# Antibody Fv design against UPF0102 protein A3E78_16345

An arginine in a loop stood out at this site on UPF0102 protein A3E78_16345, from Alphaproteobacteria: the starting antibody's CDR-H3 surrounded it with a salt bridge and backbone hydrogen bonds. All structures and binding effects described here were computed, and none was measured in an experiment.

Target sequence: MTEGAPHARRQRAERSGRRAEFLAAAHYALRGYQILERRFRAPQGEIDLIARRGRLVAFIEVKLRRDIDAAILAVTPAGRRRLERAAQSFLSLRPQFVEFAVRYDIAAVSGWRVSILADAWRADA

Starting Fv: VH: QVQLVQSGAEVKKPGASVKVSCKAFGYTFTGYYIHWVRQAPGQGLEWVGWIDPGNGRPKYAQKFQGRVTMTRDTSISTAYMELSRLRSDDTAVYYCARDDPEDEYSLFDVWGQGTMVTVSS VL: DIQMTQSPSSVSASVGDRVTIACRASQDIDISLNWYQQRPGKAPQLLIYAASSLQSGVPSRFSGSGSGTDFTLTINSLQPEDFATYYCQQSLKSPYTFGGGTKLEIK

Modelled complex:
């Protein structure tokens, strides 16, 4: 097996992931959300999308899965905790969001279809 | 049908605590702030605080800081307000009200029926 | 904190009258102003949000106006069910303070 075949496979997966995030972002934007960040990185973890509407900030995990149930299974408890810590980092630096509601969403992307589970889990207070 | 149903009237002595409940029906409980507003007999409305039922984070009016605790139980779609070290001037009707954070501005579109809390010696 | 001053504190009026209630904020709140109606023994009910937007189900005889610091609720052609207490509320930032109320009584 040549080095190029594993590298090309990773490149296709990366492009598919970026396309999925773009489609999810477009889905939110069409529903009146402002996209605040894509691929936000913090020491504790990363967040695929961050969007706001009104006084709400949504932290979105995007999964390339055939349906929402498969996407839910792909978001592990450890993954949820890392996303929550990254969200805290995002919010701690942005006092304008101090009174905003916080929501964690899962987006499943398959082809052109985007399925959203809004408020997919809750962080401990 | 969207509604908020509160617990029944309470009579307390000075120095005691009271815990008022507010159960949500007909909507996704974790999607809305719950605000608490009180009204002393013959007086106006006074904002006490709010809680984000999604993550349980509260904010209190400074007047109540240190005496009020707002919590929720998402499994039964219920918000709670507990007020400690009660005084006679805490005698009031306590309301819960919801607020949609997807709206740009705060507005309270649905209110509970109110809970009378009487503090007397 | 943003103080809300409401006037008058009470008004006596007859069915069919036009009534105007004023509300002033201690600082600029743009259009972040709500009006509530409270009938005796009942919870408040939202009438107007964003200074002039009528809540669903509210009769068109209610109207709101203003921006910045000065706001007005107007009730055209009073009906028997309109005799209640009216409160303004600033909706810009916590604490979400209310005006002192205006009691509208039948004459």
């Amino acid at each position: 097996m040549t080095e190029g075949a594993p590298h090309a496979r990773r490149q296709r997966a990366e492009r598919s992931g970026r396309r999925a995030e773009f489609l999810a972002a477009a889905h939110y934007a069409l529903r009146g959300y402002q996209i605040l960040e894509r691929r936000f990185r913090a020491p504790q973890g990363e967040i695929d999308l961050i969007a706001r509407r009104g006084r709400l900030v949504a932290f979105i995990e995007v999964k390339l899965r055939r349906d929402i149930d498969a996407a839910i299974l792909a978001v592990t408890p450890a993954g949820r905790r890392r996303l929550e810590r990254a969200a805290q980092s995002f919010l701690s630096l942005r006092p304008q969001f101090v009174e905003f509601a916080v929501r964690y969403d899962i987006a499943a992307v398959s082809g052109w279809r985007v399925s959203i589970l809004a408020d997919a889990w809750r962080a401990d207070a | 049908q969207v509604q908020l149903v509160q617990s029944g009237a309470e009579v307390k002595k000075p120095g005691a605590s009271v815990k008022v409940s507010c159960k949500a029906f007909g909507y996704t409980f974790t999607g809305y702030y719950i605000h608490w507003v009180r009204q002393a007999p013959g007086q106006g409305l006074e904002w006490v605080g709010w809680i984000d039922p999604g993550n349980g984070r509260p904010k209190y009016a400074q007047k109540f800081q240190g005496r009020v605790t707002m919590t929720r139980d998402t499994s039964i779609s219920t918000a709670y307000m507990e007020l400690s070290r009660l005084r006679s001037d805490d005698t009031a009707v306590y309301y819960c009200a919801r607020d949609d954070p997807e709206d740009e501005y705060s507005l309270f579109d649905v209110w509970g029926q109110g809970t009378m809390v009487t503090v007397s010696s | 904190d943003i103080q809300m001053t409401q006037s008058p504190s009470s008004v006596s009026a007859s069915v069919g009258d036009r009534v105007t209630i004023a509300c002033r904020a201690s600082q600029d709140i743009d259009i972040s102003l709500n009006w509530y109606q409270q009938r005796p023994g009942k919870a408040p009910q939202l009438l107007i949000y964003a200074a002039s937007s009528l809540q669903s189900g509210v009769p068109s005889r209610f109207s709101g106006s203003g921006s910045g610091t000065d706001f007005t609720l107007t009730i055209n052609s009073l009906q028997p069910e309109d005799f209640a207490t009216y409160y303004c509320q600033q909706s810009l930032k916590s604490p979400y303070t209310f005006g002192g109320g205006t009691k509208l009584e039948i004459k």

Numbering runs sequentially along each chain, not by an antibody scheme, and binder residues are marked VH or VL. The arginine, target R55, paired with VH D99. Target E99 met VH K59, VL S94 and VL Y96, while target A101 lay against VH Y33, VH D52 and VH P101. Each mutant was compared with the reference, meaning the best design up to that point, beginning with the starting Fv.

(1) VH R57N, in CDR-H2, was predicted to bind far worse. The arginine had hydrogen-bonded to the backbone of target V98, which the shorter asparagine may have been unable to reach. The mutant could not be placed reliably on the target, so this explanation remained tentative.

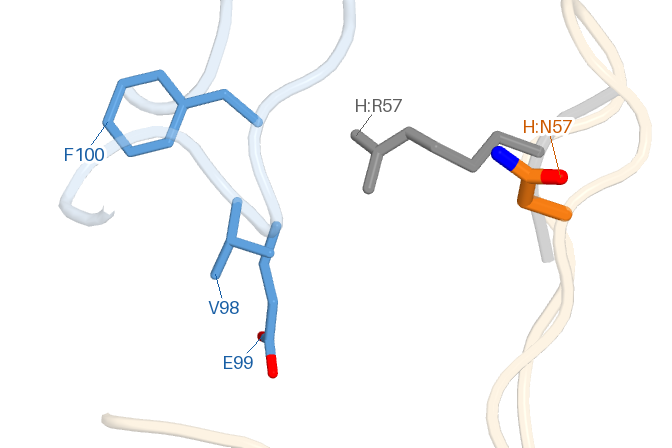
VH R57N beside target V98, E99 and F100, with the old side chain in gray, the new one in orange and target residues in blue. Dashes in these pictures mark polar contacts in a single prediction; the text goes by what most predictions agree on, which may be fewer bonds.

(2) VH S106D, in CDR-H3, ranked far lower than the reference. The serine had only grazed target R55, and the mutant gave no dependable bound structure. An acid near an arginine can look attractive, but this loop was already rich in aspartate and glutamate, and further negative charge may have disturbed its shape.

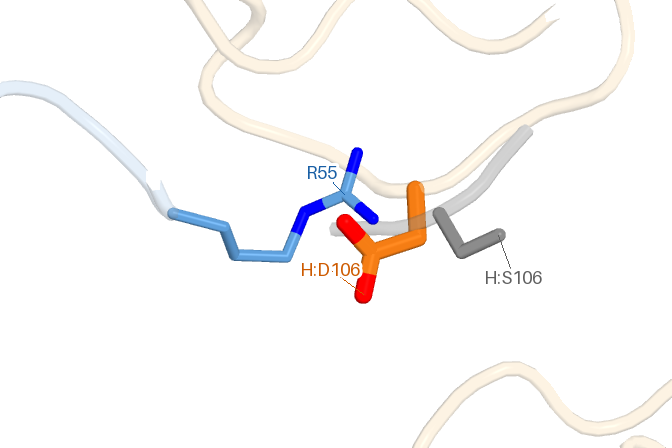
VH S106D near target R55, with the mutant laid onto the earlier design's pose.

(3) VH Y33F, in CDR-H1, was predicted to improve binding, and this mutant became the reference. The tyrosine had hydrogen-bonded to the backbone of target E99 and A101 while resting against A101. Phenylalanine gave up those bonds and packed against target F100 and A101. A hydroxyl must shed water to enter an interface, and its bonds here may not have repaid that cost.

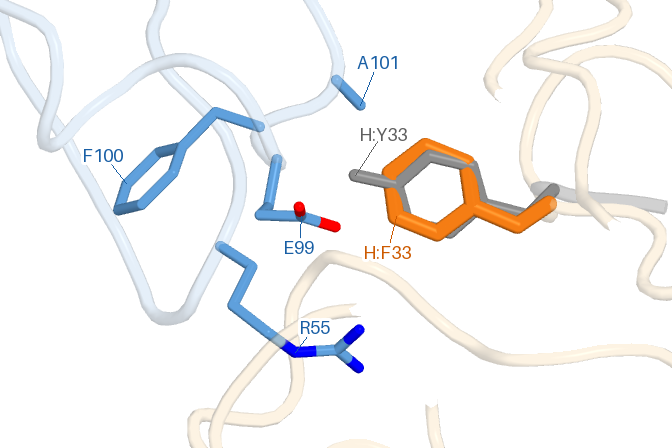
VH Y33F with target R55, E99, F100 and A101.

(4) VH T30A, also in CDR-H1, was predicted to be neutral and was not kept. In the reference, the threonine lay against target R122 and bonded to it through its own backbone. Alanine retained the packing without the bond, suggesting that neither that bond nor the threonine hydroxyl contributed much.

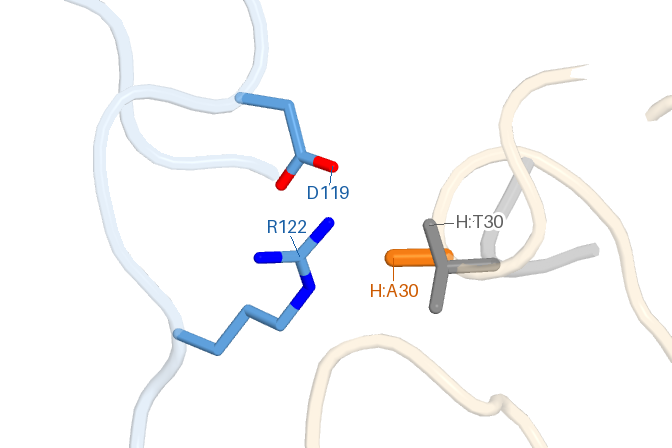
VH T30A beside target D119 and R122.

(5) VH T30K ranked about level with the reference, so threonine stayed. Lysine traded the backbone bond to target R122 for a hydrogen bond to the backbone of target D119, and it leaned on both residues. It also brought a positive charge close to target R122, which may have cancelled any gain.

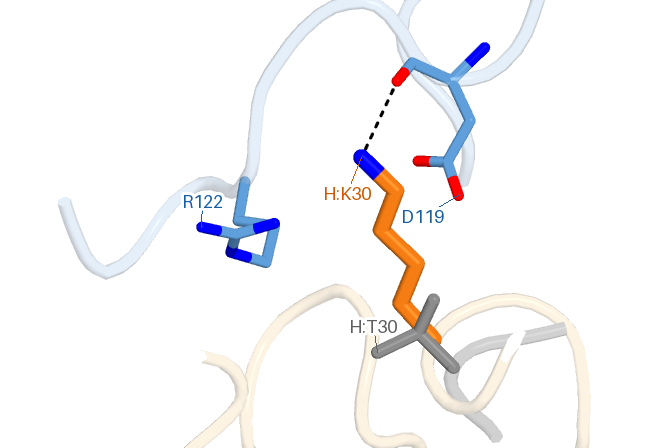
VH T30K beside target D119 and R122.

(6) VH S106T left predicted binding essentially unchanged and was not carried forward. Threonine turned the serine's marginal contact with target R55 into a hydrogen bond. Elsewhere, framework residue VH T74 came against target R122, and VH P101 replaced VH E102 in packing against target L56. A small, uncharged side chain seemed acceptable here, although the added bond brought no clear advantage.

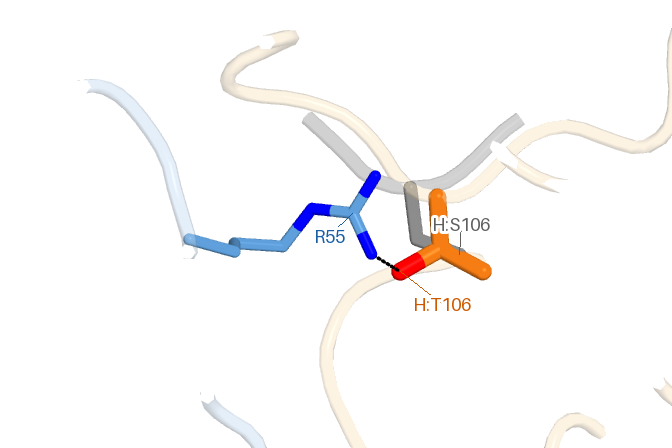
VH S106T next to target R55.

(7) VH D52E, in CDR-H2, was predicted to be beneficial and joined VH Y33F in the reference. Aspartate had touched target A101 and formed a salt bridge with target R122. Glutamate kept the first contact but hydrogen-bonded to the backbone of target V102 in place of the bridge. Its extra methylene may have eased the approach to that backbone, although aspartate had made the same bond in the starting design, so the contacts did not fully explain the gain.

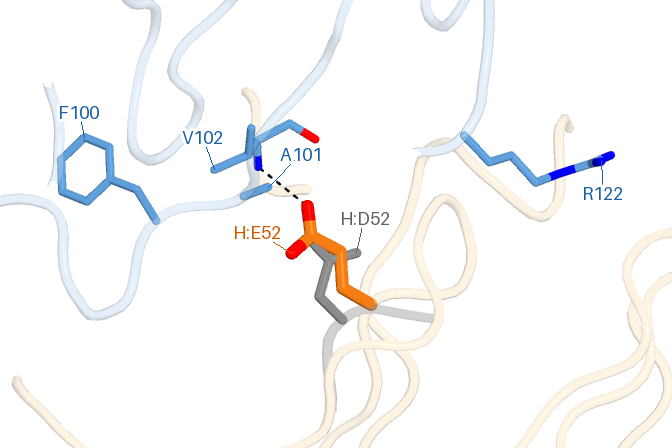
VH D52E with target F100, A101, V102 and R122.

(8) VH S106D, now made in the updated reference, was predicted to impair binding severely and was discarded. Where serine had scarcely met target R55, aspartate bonded to it through its backbone but formed no salt bridge. Meanwhile, neighboring VH Y105 lost its own backbone bond to that arginine. Since threonine had been tolerated, the likely problem was a poorly compensated charge in an already acidic loop.

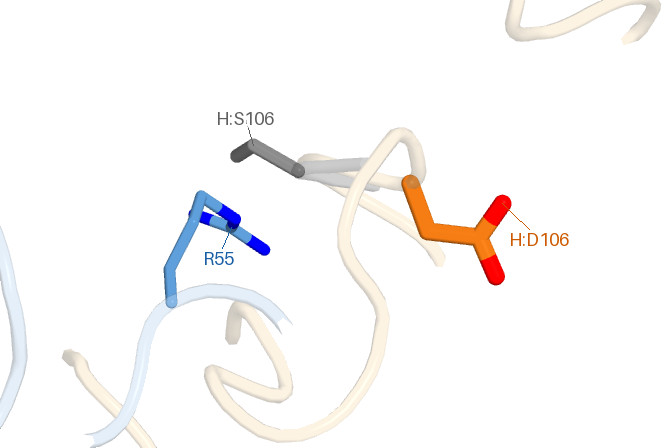
VH S106D next to target R55.

(9) With the reversion VH F33Y, the design ranked lower, and phenylalanine was retained. Both rings lay against target A101, and tyrosine restored the hydrogen bonds to the backbone of target E99 and A101. The predictions thus preferred the nonpolar ring with either acid at VH position 52, supporting the idea that the hydroxyl cost more than its bonds returned.

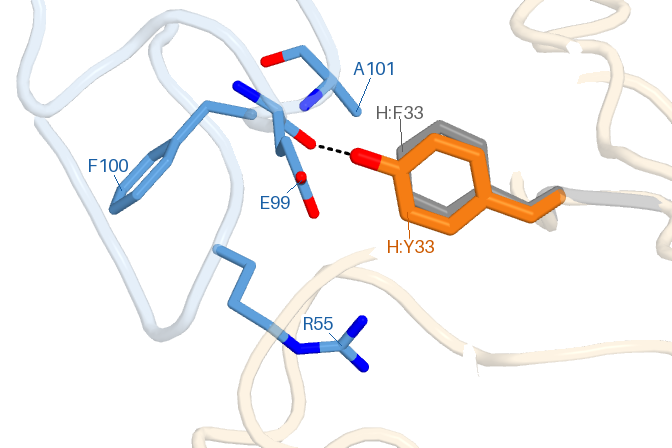
VH F33Y with target R55, E99, F100 and A101.

(10) VH G54Y, in CDR-H2, was predicted to boost binding and gave a new reference. Glycine had only brushed target R122. Tyrosine made a backbone hydrogen bond to it and spread its ring across target L56, R103 and D119, plausibly covering surface that glycine had left open. The surrounding contacts shifted too. VH P53 settled against target A101, and VH N55 bonded to the backbone of target V102 and A123. VH E52 lost its contacts with target A101 and V102, and VH R57 lost a bond to the backbone of target F100. The gain could have come from the ring, the rearrangement or both.

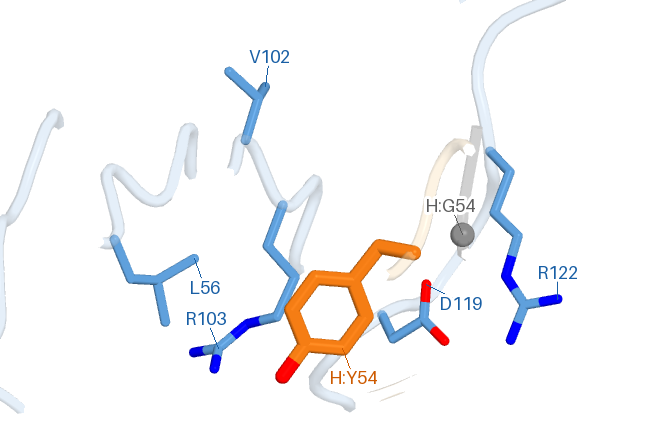
VH G54Y with target L56, V102, R103, D119 and R122.

(11) VH T30Q was predicted to bind about as well as the reference, which stayed in place. Threonine had been packing against target R122 and hydrogen-bonding to it, whereas glutamine hardly reached target D119 or R122. As with alanine and lysine, the result suggested that little depended on this side chain.

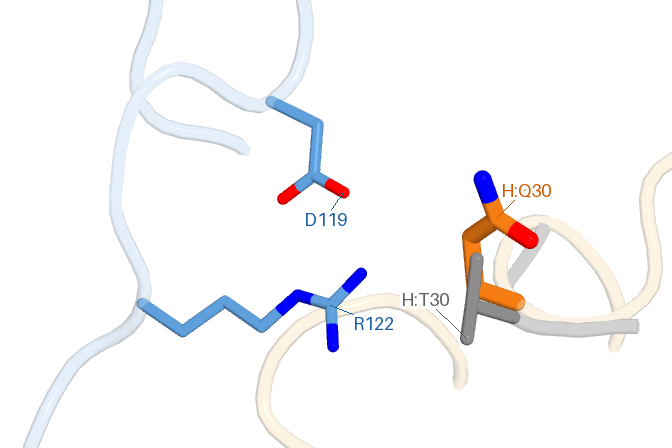
VH T30Q beside target D119 and R122.

(12) VH P101E, in CDR-H3, was predicted to be strongly deleterious. Proline had rested against target A101 while its backbone hydrogen-bonded with the backbone of target R55 and L56. No trustworthy complex emerged for the mutant. Glutamate may have loosened the loop, and it would also have put a charge where a nonpolar ring had fitted.

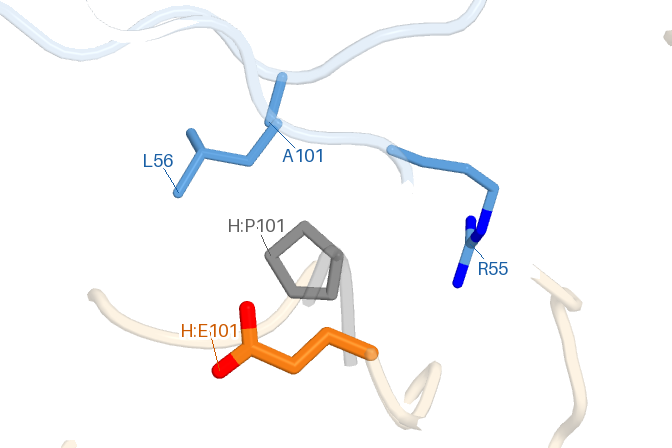
VH P101E near target R55, L56 and A101, with the mutant laid onto the earlier design's pose.

(13) VH P101G ranked far lower, so proline again stayed. The mutant's position on the target was too uncertain to show what became of the contacts with target R55, L56 and A101. Because glycine added neither charge nor bulk, the simplest inference from both changes at this position was that proline's rigidity, its packing or both mattered.

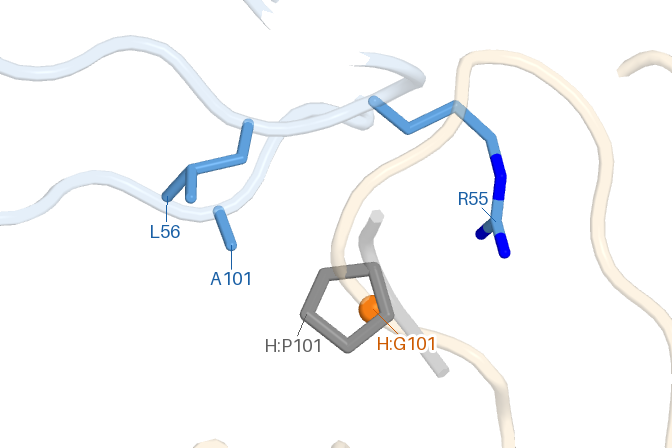
VH P101G near target R55, L56 and A101, with the mutant laid onto the earlier design's pose.

(14) VH Y54F was predicted to be neutral, and tyrosine was kept. Phenylalanine preserved the packing against target L56, R103 and D119 and the backbone bond to target R122, and it also touched target A101. Elsewhere, VH P101 lost its backbone bond with target L56, while VH E102 lost its contact with that leucine and its salt bridge with target R103. The ring therefore appeared to matter more than the hydroxyl.

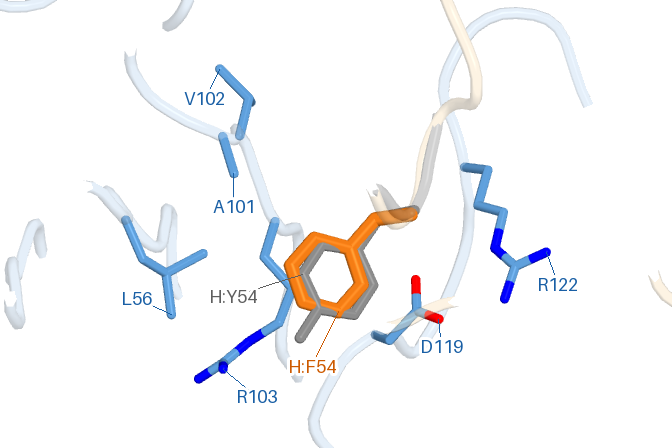
VH Y54F with target L56, A101, V102, R103, D119 and R122.

The best design overall was mutant 10, carrying VH Y33F, D52E and G54Y. It ranked far higher than the starting Fv, and its interface was modelled with confidence.

Final Fv: VH: QVQLVQSGAEVKKPGASVKVSCKAFGYTFTGYFIHWVRQAPGQGLEWVGWIEPYNGRPKYAQKFQGRVTMTRDTSISTAYMELSRLRSDDTAVYYCARDDPEDEYSLFDVWGQGTMVTVSS VL: DIQMTQSPSSVSASVGDRVTIACRASQDIDISLNWYQQRPGKAPQLLIYAASSLQSGVPSRFSGSGSGTDFTLTINSLQPEDFATYYCQQSLKSPYTFGGGTKLEIK

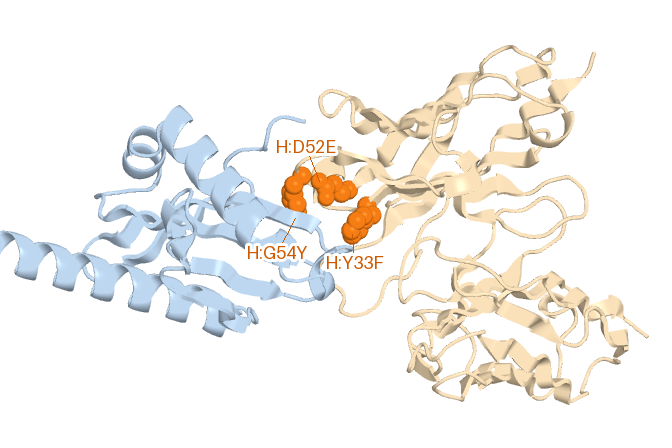
The whole final complex, with the target in pale blue, the binder in pale orange and the side chains changed from the start as orange spheres.

Against this target, the predictions favored nonpolar packing around target A101 and L56: phenylalanine over tyrosine at VH 33, proline at VH 101, and either of those aromatic rings at VH 54. Glutamate was preferred at VH 52 when introduced, although its direct contacts later disappeared. VH 30 accepted every replacement tried.

Polar contacts framed this patch in the final model. VH D99 and the CDR-H3 backbone held target R55, VH E102 paired with target R53 and R103, and VH E104 paired with target R52. VH K59, VL S94 and VL Y96 held target E99. These side chains were never varied, so their individual worth remained untested.

The predictions argued most strongly against replacing VH P101, shortening VH R57 to asparagine, and putting aspartate at VH 106, where serine or threonine fitted. Although the site was rich in arginine, they favored well-placed rings and a preserved CDR-H3 over additional negative charge in that loop.